The target is 3-hydroxyacyl-CoA dehydrogenase from Betaproteobacteria, and the sequence used may represent a single domain of the enzyme. The binding site combines a helical surface, the N-terminal segment, neighboring loops and a strand near the C-terminus.

Target sequence: MSNFIVRKVAVLGAGVMGAQIAAHCVNAKVPVVLFDLPAKEGPKNGIVLKAIEGLKKLSPAPLGNKDDAACIEVANYDDHLELLKGCDLIIEA

The binder is a 120-residue nanobody (VHH) with this starting sequence: EVQLVESGGGVVQPGGSLRLSCAASGFLSNVIMSYWYRQAAGIERELIAAIFSNGSTAYVDSVKGRFTISRDNSENTMYLQMNSLRAEDTGLYYCATLERVSEGDLPQKWGQGTLVTVSS

This is the structural model for those sequences.
């Protein structure tokens, strides 16, 4: 893919790498949505939500302001694929 | 117009090492993050390593402990040091950057790729 302008990022995979990528997008004020599989139990976005909570344990802290965790849009592959239409860059983590 | 050029790929025995370079052809202003992907034949590309603006790094489990991403701001160059190479590391390695040029405009740039072959 050639160079292009990115206004919103989708990150596919809410592992440690994916969550950190999302956090650094937020630090740079880049709109971002973080995707993973729907959770089998509890809230459907539970896998993504747990990954975002896990960012608080990392050193150095990925989020410059920990309240900015709320700026990471949460999604799952069953319910939220439509959000990809609004994303200029998809990072598969 | 800035372009990325990968180099350092080649043929290596299992257990060997290679150092990949990703050089920018011009000035990069606000690099938010830089990353390496690899793509084996018949498989979707895989993000394997990232380095962020604050210098922190992240890796997928399959390369963690063997690969090291780094950046030299004085040379506008990012590196991937690959040690303990395995046959499954064979593939085309691409670098990419995401930078902020202006408010609301964040170009992503890609290289053309450099081929790594780990032959048994």
């Amino acid at each position: 893919m050639s160079n292009f302008i990115v206004r919103k990022v989708a990150v596919l995979g809410a592992g440690v790498m994916g969550a950190q990528i999302a956090a650094h997008c937020v630090n740079a004020k880049v709109p971002v949505v973080l995707f993973d599989l729907p959770a089998k139990e509890g809230p459907k976005n539970g896998i993504v939500l747990k990954a975002i909570e896990g960012l608080k344990k990392l050193s150095p802290a990925p989020l410059g302001n920990k309240d900015d965790a709320a700026c990471i849009e949460v999604a799952n592959y069953d319910d939220h694929l439509e959000l990809l239409k609004g994303c200029d860059l998809i990072i598969e983590a | 117009e800035v372009q990325l050029v990968e180099s350092g790929g080649g043929v290596v025995q299992p257990g060997g090492s290679l150092r990949l370079s990703c050089a920018a052809s011009g000035f990069l202003s606000n690099v938010i993050m830089s990353y390496w992907y690899r793509q084996a034949a018949g498989i979707e590309r895989e993000l394997i390593a990232a380095i962020f603006s604050n210098g922190s790094t992240a890796y997928v489990d399959s390369v963690k402990g063997r690969f090291t991403i780094s950046r030299d701001n004085s040379e506008n160059t990012m590196y991937l040091q690959m040690n303990s190479l395995r046959a499954e590391d064979t593939g085309l390695y691409y670098c990419a950057t995401l930078e902020r040029v202006s408010e609301g405009d964040l170009p992503q740039k890609w290289g053309q790729g450099t081929l790594v072959t780990v032959s048994s």

All structures and binding effects described here are predictions from modeled interfaces, not measurements. Residues are numbered sequentially along each chain, without an antibody numbering scheme.

In the starting model, the binder's CDR1, CDR2 and nearby framework cover target Met17, Gln20, Ile21, His24 and Ala28. CDR3 runs along the target's N-terminal segment, forming backbone hydrogen bonds with its Phe4 and Val6. Each variant is made from, and compared with, the working design, meaning the best design up to that point.

## Variant 1: I32V/M33I/L106Y

The predicted effect of I32V/M33I/L106Y on target binding is favorable. In CDR3, binder Leu106 lies against target Val6 and Val30. Tyrosine keeps these contacts and the backbone hydrogen bond with Val6, extends to target Arg7 and Pro31, and hydrogen-bonds to the backbone of target Lys29. A larger ring with a polar tip plausibly suits this mixture of nonpolar side chains and exposed backbone.

In CDR1, Val32 touches target His24 as well as Ala28, while Ile33 keeps target Ile21 but gives up methionine's contact with His24. Binder Arg100 also gains packing against target Ala28. The substitutions cannot be credited separately, and all three enter the working design.

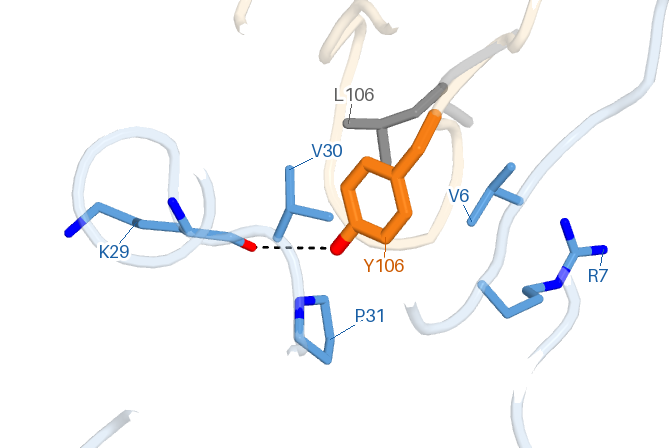
L106Y beside target Val6, Arg7, Lys29, Val30 and Pro31, with the old side chain in gray, the new one in orange and target residues in blue. The close-ups each come from a single predicted structure, whose polar contacts are dashed; a bond that most other predictions lack is treated as absent in the text.

## Variant 2: F52H/T57Q/Y59I

Incorporating F52H/T57Q/Y59I is expected to reduce affinity sharply. In the working design, CDR2 Phe52 rests on target Gln20, Ile21 and His24, whereas binder Thr57 and Tyr59 only graze target Gln20 and Met17, respectively. The variant cannot be placed reliably on the target, so its contacts are unknown. Exchanging a well-packed phenyl ring for the smaller, more polar histidine is a plausible cause, although the other substitutions may contribute.

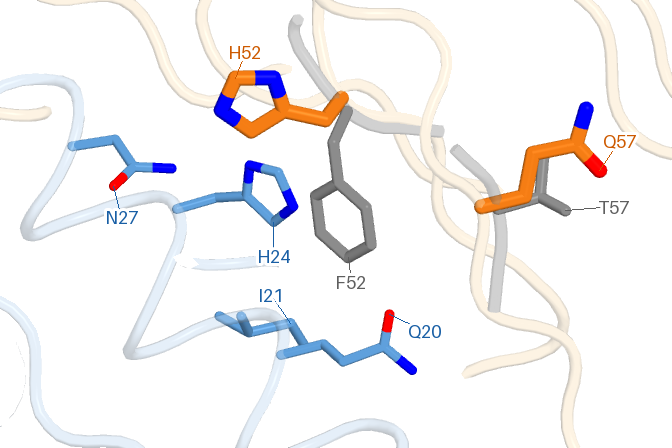
F52H/T57Q overlaid on the working design's pose, with target Gln20, Ile21, His24 and Asn27.

## Variant 3: N54S/S56Y/Y106F

N54S/S56Y/Y106F is likely a major setback for predicted binding. Binder Asn54 and Ser56 sit at the rim of the interface, the former near target His24 and Ala61, the latter near His24 and Pro60. No dependable model of the new complex emerges. Phenylalanine at binder position 106 lacks the hydroxyl that presumably bonds to the target Lys29 backbone, and tyrosine at 56 may be too bulky for the rim. Either could account for the loss.

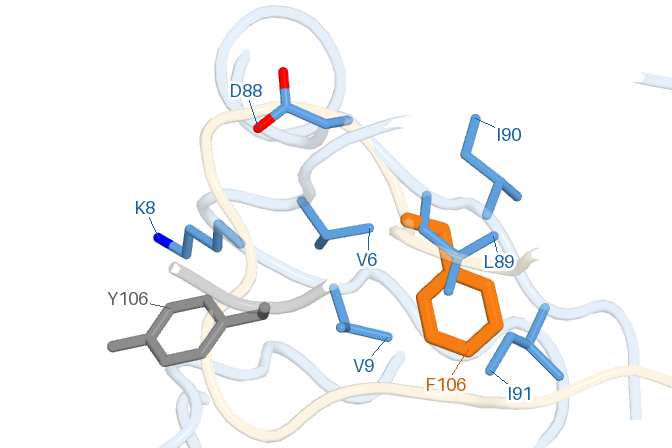
Y106F overlaid on the working design's pose, with target Val6, Lys8, Val9, Asp88, Leu89, Ile90 and Ile91.

## Variant 4: V32L

Checked in silico, V32L looks like a downgrade. Binder Val32 contacts target His24 and Ala28, but leucine retains only Ala28. Elsewhere, binder Val60 loses target Met17, and binder Tyr106 loses target Pro31. Leucine branches farther from the backbone than valine does, so it may fit this helical surface less closely and shift the binder a little. The working design keeps Val32.

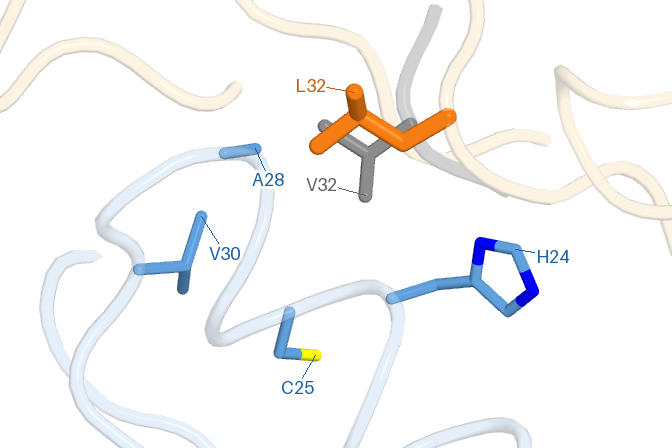
V32L with target His24, Cys25, Ala28 and Val30.

## Variant 5: G104S/Q108M

Introducing G104S/Q108M into the binder greatly lowers its predicted affinity. Before the change, CDR3 Gly104 lightly brushes target Ile5, Val6 and Arg7. Binder Gln108 pairs its backbone with target Phe4 and lies against Phe4 and Leu89. The variant has no trustworthy binding geometry to compare. Serine might restrict a loop shape that glycine allows, and methionine removes a polar amide, but neither effect is isolated.

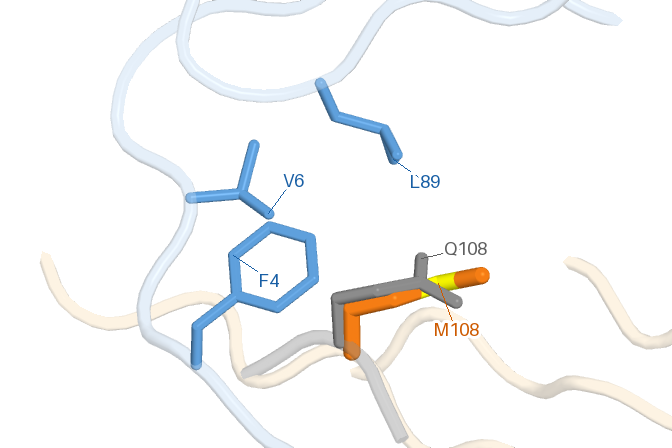
Q108M with target Phe4, Val6 and Leu89.

## Variant 6: P107F/Q108M

The modeled complex suggests that P107F/Q108M loosens binding relative to the working design. Binder Pro107 contacts target Ile5, and phenylalanine spreads onto target Asn3 and Phe4 as well. Binder Met108 reproduces the contacts of glutamine.

Other parts of the interface rearrange. Binder Tyr35 reaches target Ile91, binder Asp105 forms a salt bridge with target Arg7, and binder Tyr106 bonds to the target Ala28 backbone while losing target Pro31. Binder Arg100 loses both its hydrogen bond and its packing with Ala28. These losses, or the removal of proline's rigidity, may outweigh the added contacts. Neither substitution is kept.

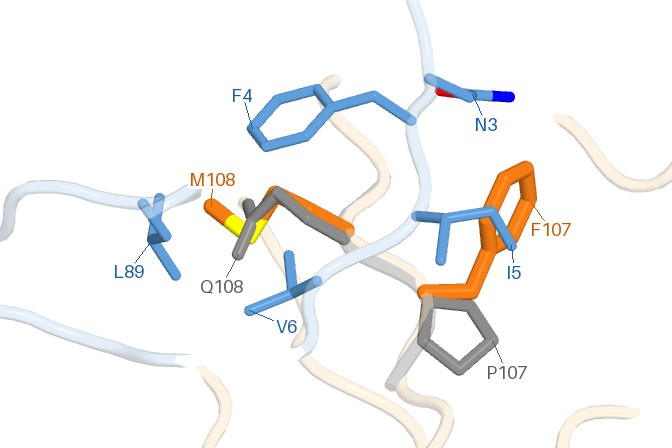
P107F/Q108M with target Asn3, Phe4, Ile5, Val6 and Leu89.

## Variant 7: A58K

For A58K, the predicted effect on binding is strongly unfavorable. In CDR2, Ala58 sets its methyl group against target Met17, and with lysine there the binder finds no convincing placement. A long, charged side chain is probably hard to accommodate against this nonpolar residue, which binder Leu47 and Val60 also contact.

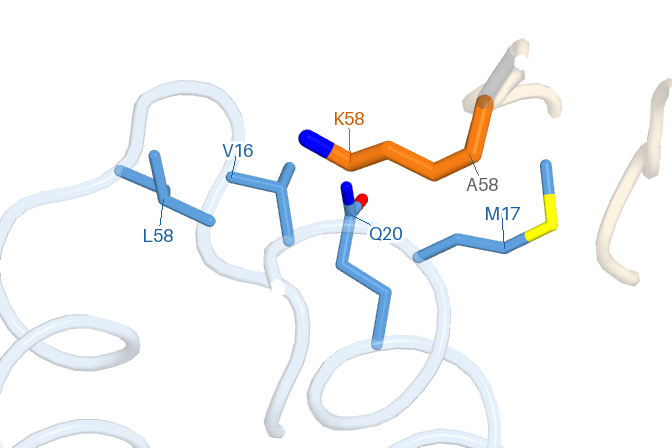
A58K overlaid on the working design's pose, with target Val16, Met17, Gln20 and Leu58.

## Variant 8: A58I

Incorporating A58I is predicted to reduce affinity severely. Isoleucine preserves the nonpolar character of the alanine facing target Met17, yet the modeled complex is again too uncertain to interpret. Since a charged and a hydrophobic replacement both fare poorly, limited space is the likelier explanation. The working design retains Ala58.

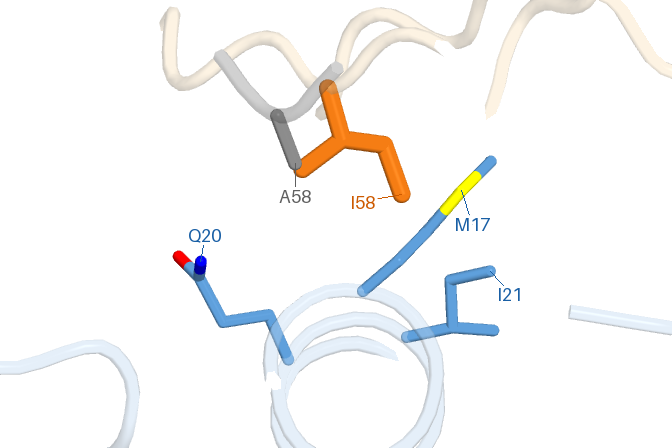
A58I with target Met17, Gln20 and Ile21.

## Variant 9: F52T/Q108V

By prediction, F52T/Q108V is likely a large setback. Threonine removes the binder ring that covers target Gln20, Ile21 and His24, and valine shortens the side chain lying on target Phe4 and Leu89. The new contacts cannot be assigned with confidence. Packing may suffer in both CDR2 and CDR3, and the share due to each substitution is unknown.

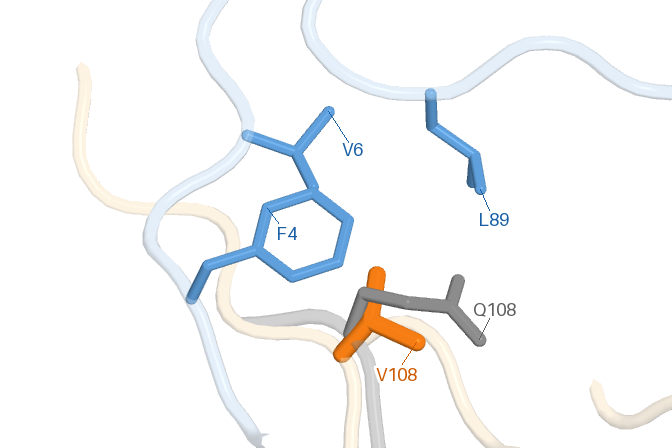
Q108V with target Phe4, Val6 and Leu89.

## Variant 10: I33V/Y106Q

Evaluated in silico, I33V/Y106Q looks like a severe downgrade. Binder Ile33 contacts target Ile21, while binder Tyr106 spans target Val6, Arg7, Val30 and Pro31. The variant yields no reliable pose, so any explanation rests on chemistry alone. Valine may fall short of Ile21, and glutamine, though able to form hydrogen bonds, lacks the broad surface of an aromatic ring.

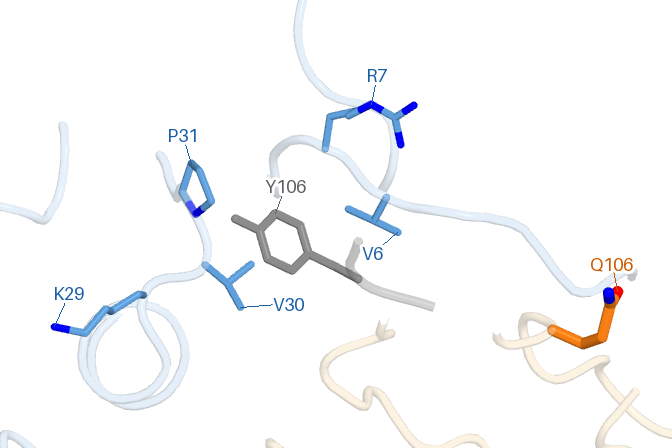
Y106Q overlaid on the working design's pose, with target Val6, Arg7, Lys29, Val30 and Pro31.

## Variant 11: A58L/Q108L/K109Y

Introducing A58L/Q108L/K109Y lowers the binder's computed affinity by a wide margin. Binder Leu58 keeps target Met17 and adds Gln20, binder Leu108 adds target Val6 to glutamine's contacts, and binder Tyr109 touches target Asn3 as lysine does. Binder Ser56 gains a hydrogen bond to target His24, but binder Phe52 loses target Gln20.

These contacts, mostly gains, do not explain so large a decline. Leu58 may crowd Phe52 away from Gln20, which would agree with the poor results for other large residues at position 58. The working design is unchanged.

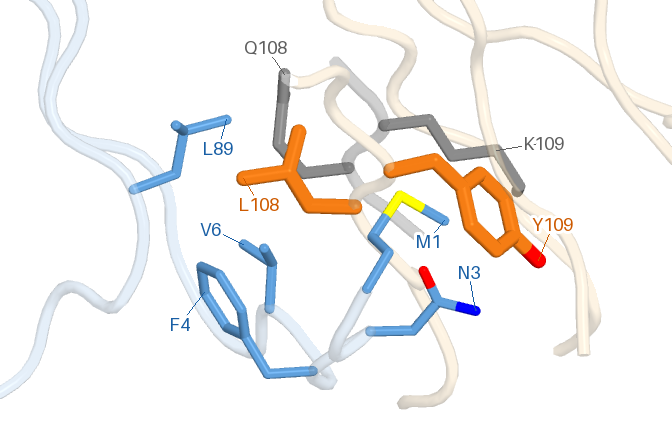
Q108L/K109Y with target Met1, Asn3, Phe4, Val6 and Leu89.

## Variant 12: V32I/N54D

The modeled complex suggests that V32I/N54D tightens binding compared with the working design. Binder position 32 returns to its starting isoleucine, which here contacts target His24 and Ala28 just as valine does. Binder Asp54, like asparagine, skims target His24 and Ala61, and now also Pro60.

Such small contact changes leave the gain largely unexplained. Isoleucine adds nonpolar surface while keeping the branch near the backbone that leucine lacks, and aspartate might interact favorably with the target histidine. Both substitutions are carried forward.

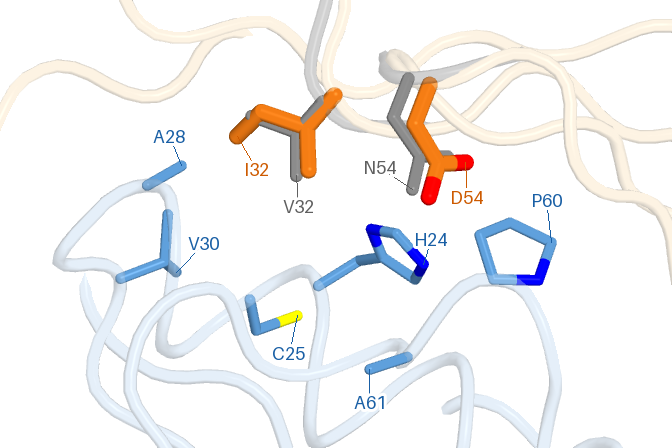
V32I/N54D with target His24, Cys25, Ala28, Val30, Pro60 and Ala61.

## Variant 13: L98I/G104E

The computed effect of L98I/G104E on binding is highly unfavorable. In the working design, CDR3 Leu98 rests against target Val6, and binder Gly104 lies at the edge of target Ile5, Val6 and Arg7. The variant's position on the target is unresolved. Altered branching at 98 may spoil the fit to Val6, or the loop may need glycine's flexibility, as variant 5 also suggests. Any attraction between glutamate and target Arg7 appears insufficient to compensate.

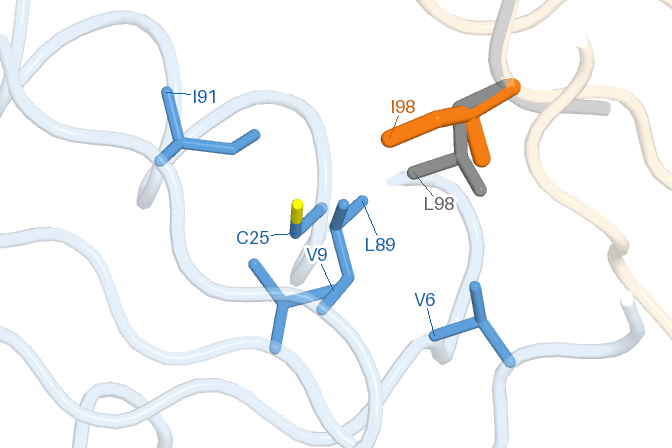
L98I overlaid on the working design's pose, with target Val6, Val9, Cys25, Leu89 and Ile91.

## Variant 14: Y106W

Checked in silico, Y106W looks like an upgrade. Binder Trp106 preserves the backbone pairing with target Val6 and the packing against Val6, Val30 and Pro31. It exchanges contact with target Arg7 for packing against Lys29, and bonds to the backbone of target Ala28 in place of Lys29. The larger indole probably covers this patch more fully while still offering a hydrogen-bond donor. The gain belongs to this substitution alone, and Trp106 joins the working design.

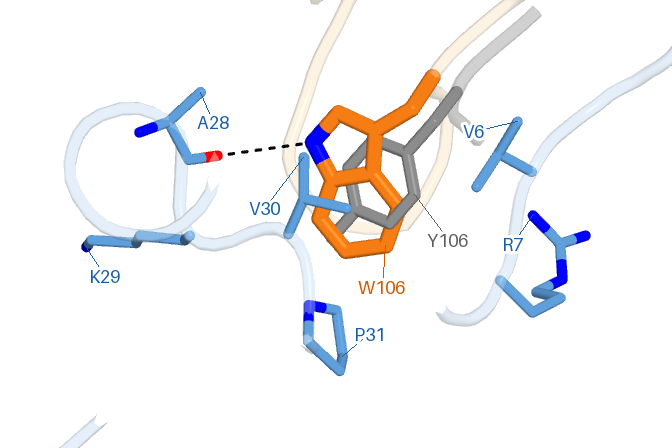
Y106W with target Val6, Arg7, Ala28, Lys29, Val30 and Pro31.

## Variant 15: W106Y/Q108L

Introducing W106Y/Q108L into the binder steeply lowers its expected affinity. The restored Tyr106 keeps target Val6 and Val30 and bonds to the Lys29 backbone, but lacks tryptophan's packing against Lys29 and Pro31. Binder Leu108 makes the same contacts as glutamine. Two contacts present in the working design also disappear, those of binder Arg45 with target Met1 and binder Asp54 with target His24. The decline seems larger than a simple reversal of Y106W, suggesting that leucine at 108 carries its own cost.

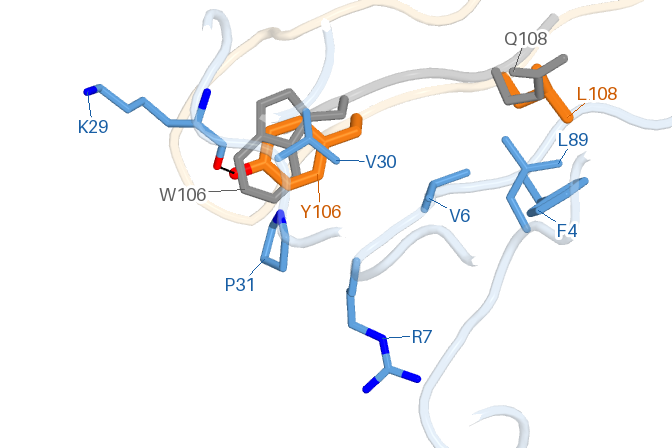
W106Y/Q108L with target Phe4, Val6, Arg7, Lys29, Val30, Pro31 and Leu89.

## Variant 16: W106I/Q108M

The modeled complex suggests that W106I/Q108M binds far more loosely than the working design. Binder Ile106 holds only target Val6, giving up Lys29, Val30, Pro31 and the hydrogen bond to Ala28. Binder Met108 retains target Phe4 and Leu89. Binder Arg100 gains a bond to the target Lys29 backbone but loses its packing against Ala28, and binder Ile32 and Asp54 no longer pack against target His24. Isoleucine appears too small to replace the indole, although methionine may share responsibility. Neither substitution is kept.

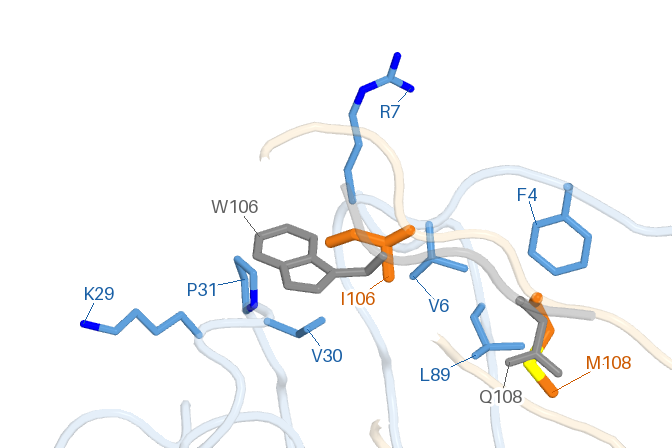
W106I/Q108M with target Phe4, Val6, Arg7, Lys29, Val30, Pro31 and Leu89.

## Final design and target preferences

The best design overall is variant 14, which is predicted to bind far better than the starting nanobody and has a confidently modeled interface. It differs from the start by M33I/N54D/L106W.

Final sequence: EVQLVESGGGVVQPGGSLRLSCAASGFLSNVIISYWYRQAAGIERELIAAIFSDGSTAYVDSVKGRFTISRDNSENTMYLQMNSLRAEDTGLYYCATLERVSEGDWPQKWGQGTLVTVSS

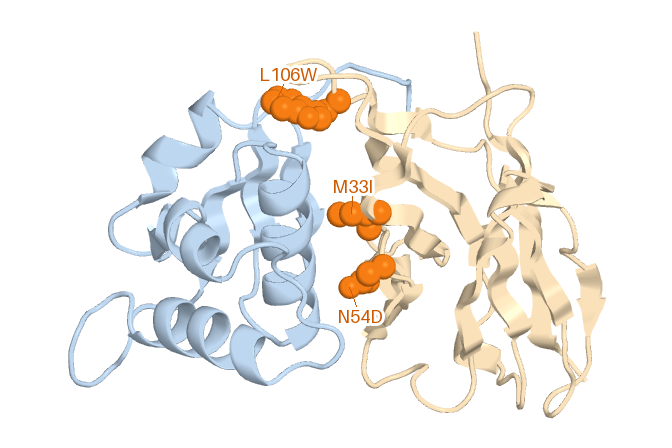
The whole final complex, with the target in pale blue, the binder in pale orange and the side chains that differ from the start as orange spheres.

The predictions favor a large aromatic residue with a hydrogen-bond donor at binder position 106. Tryptophan is the best of those tried, bridging target Val6 and the stretch from Ala28 to Pro31. Around it, the favored CDR3 pairs its backbone with target Phe4 and Val6 and retains nonpolar Leu98, hydrogen-bonding Arg100, flexible Gly104, rigid Pro107 and polar Gln108. Every variant with a hydrophobic replacement at 108 fares worse, though each also carries another substitution.

On the target's helical surface, the predictions favor a small alanine at binder position 58 against target Met17, and a β-branched residue at 32 against target His24 and Ala28. Binder Ile33 on target Ile21, the aromatic Phe52 across target Gln20, Ile21 and His24, and Asp54 at the rim complete this face, with support only from combined substitutions. The models argue against bulk at 58, leucine at 32, and smaller residues in place of the rings at 52 and 106. They also caution against adding hydrophobic contacts at the expense of those that already seat the binder.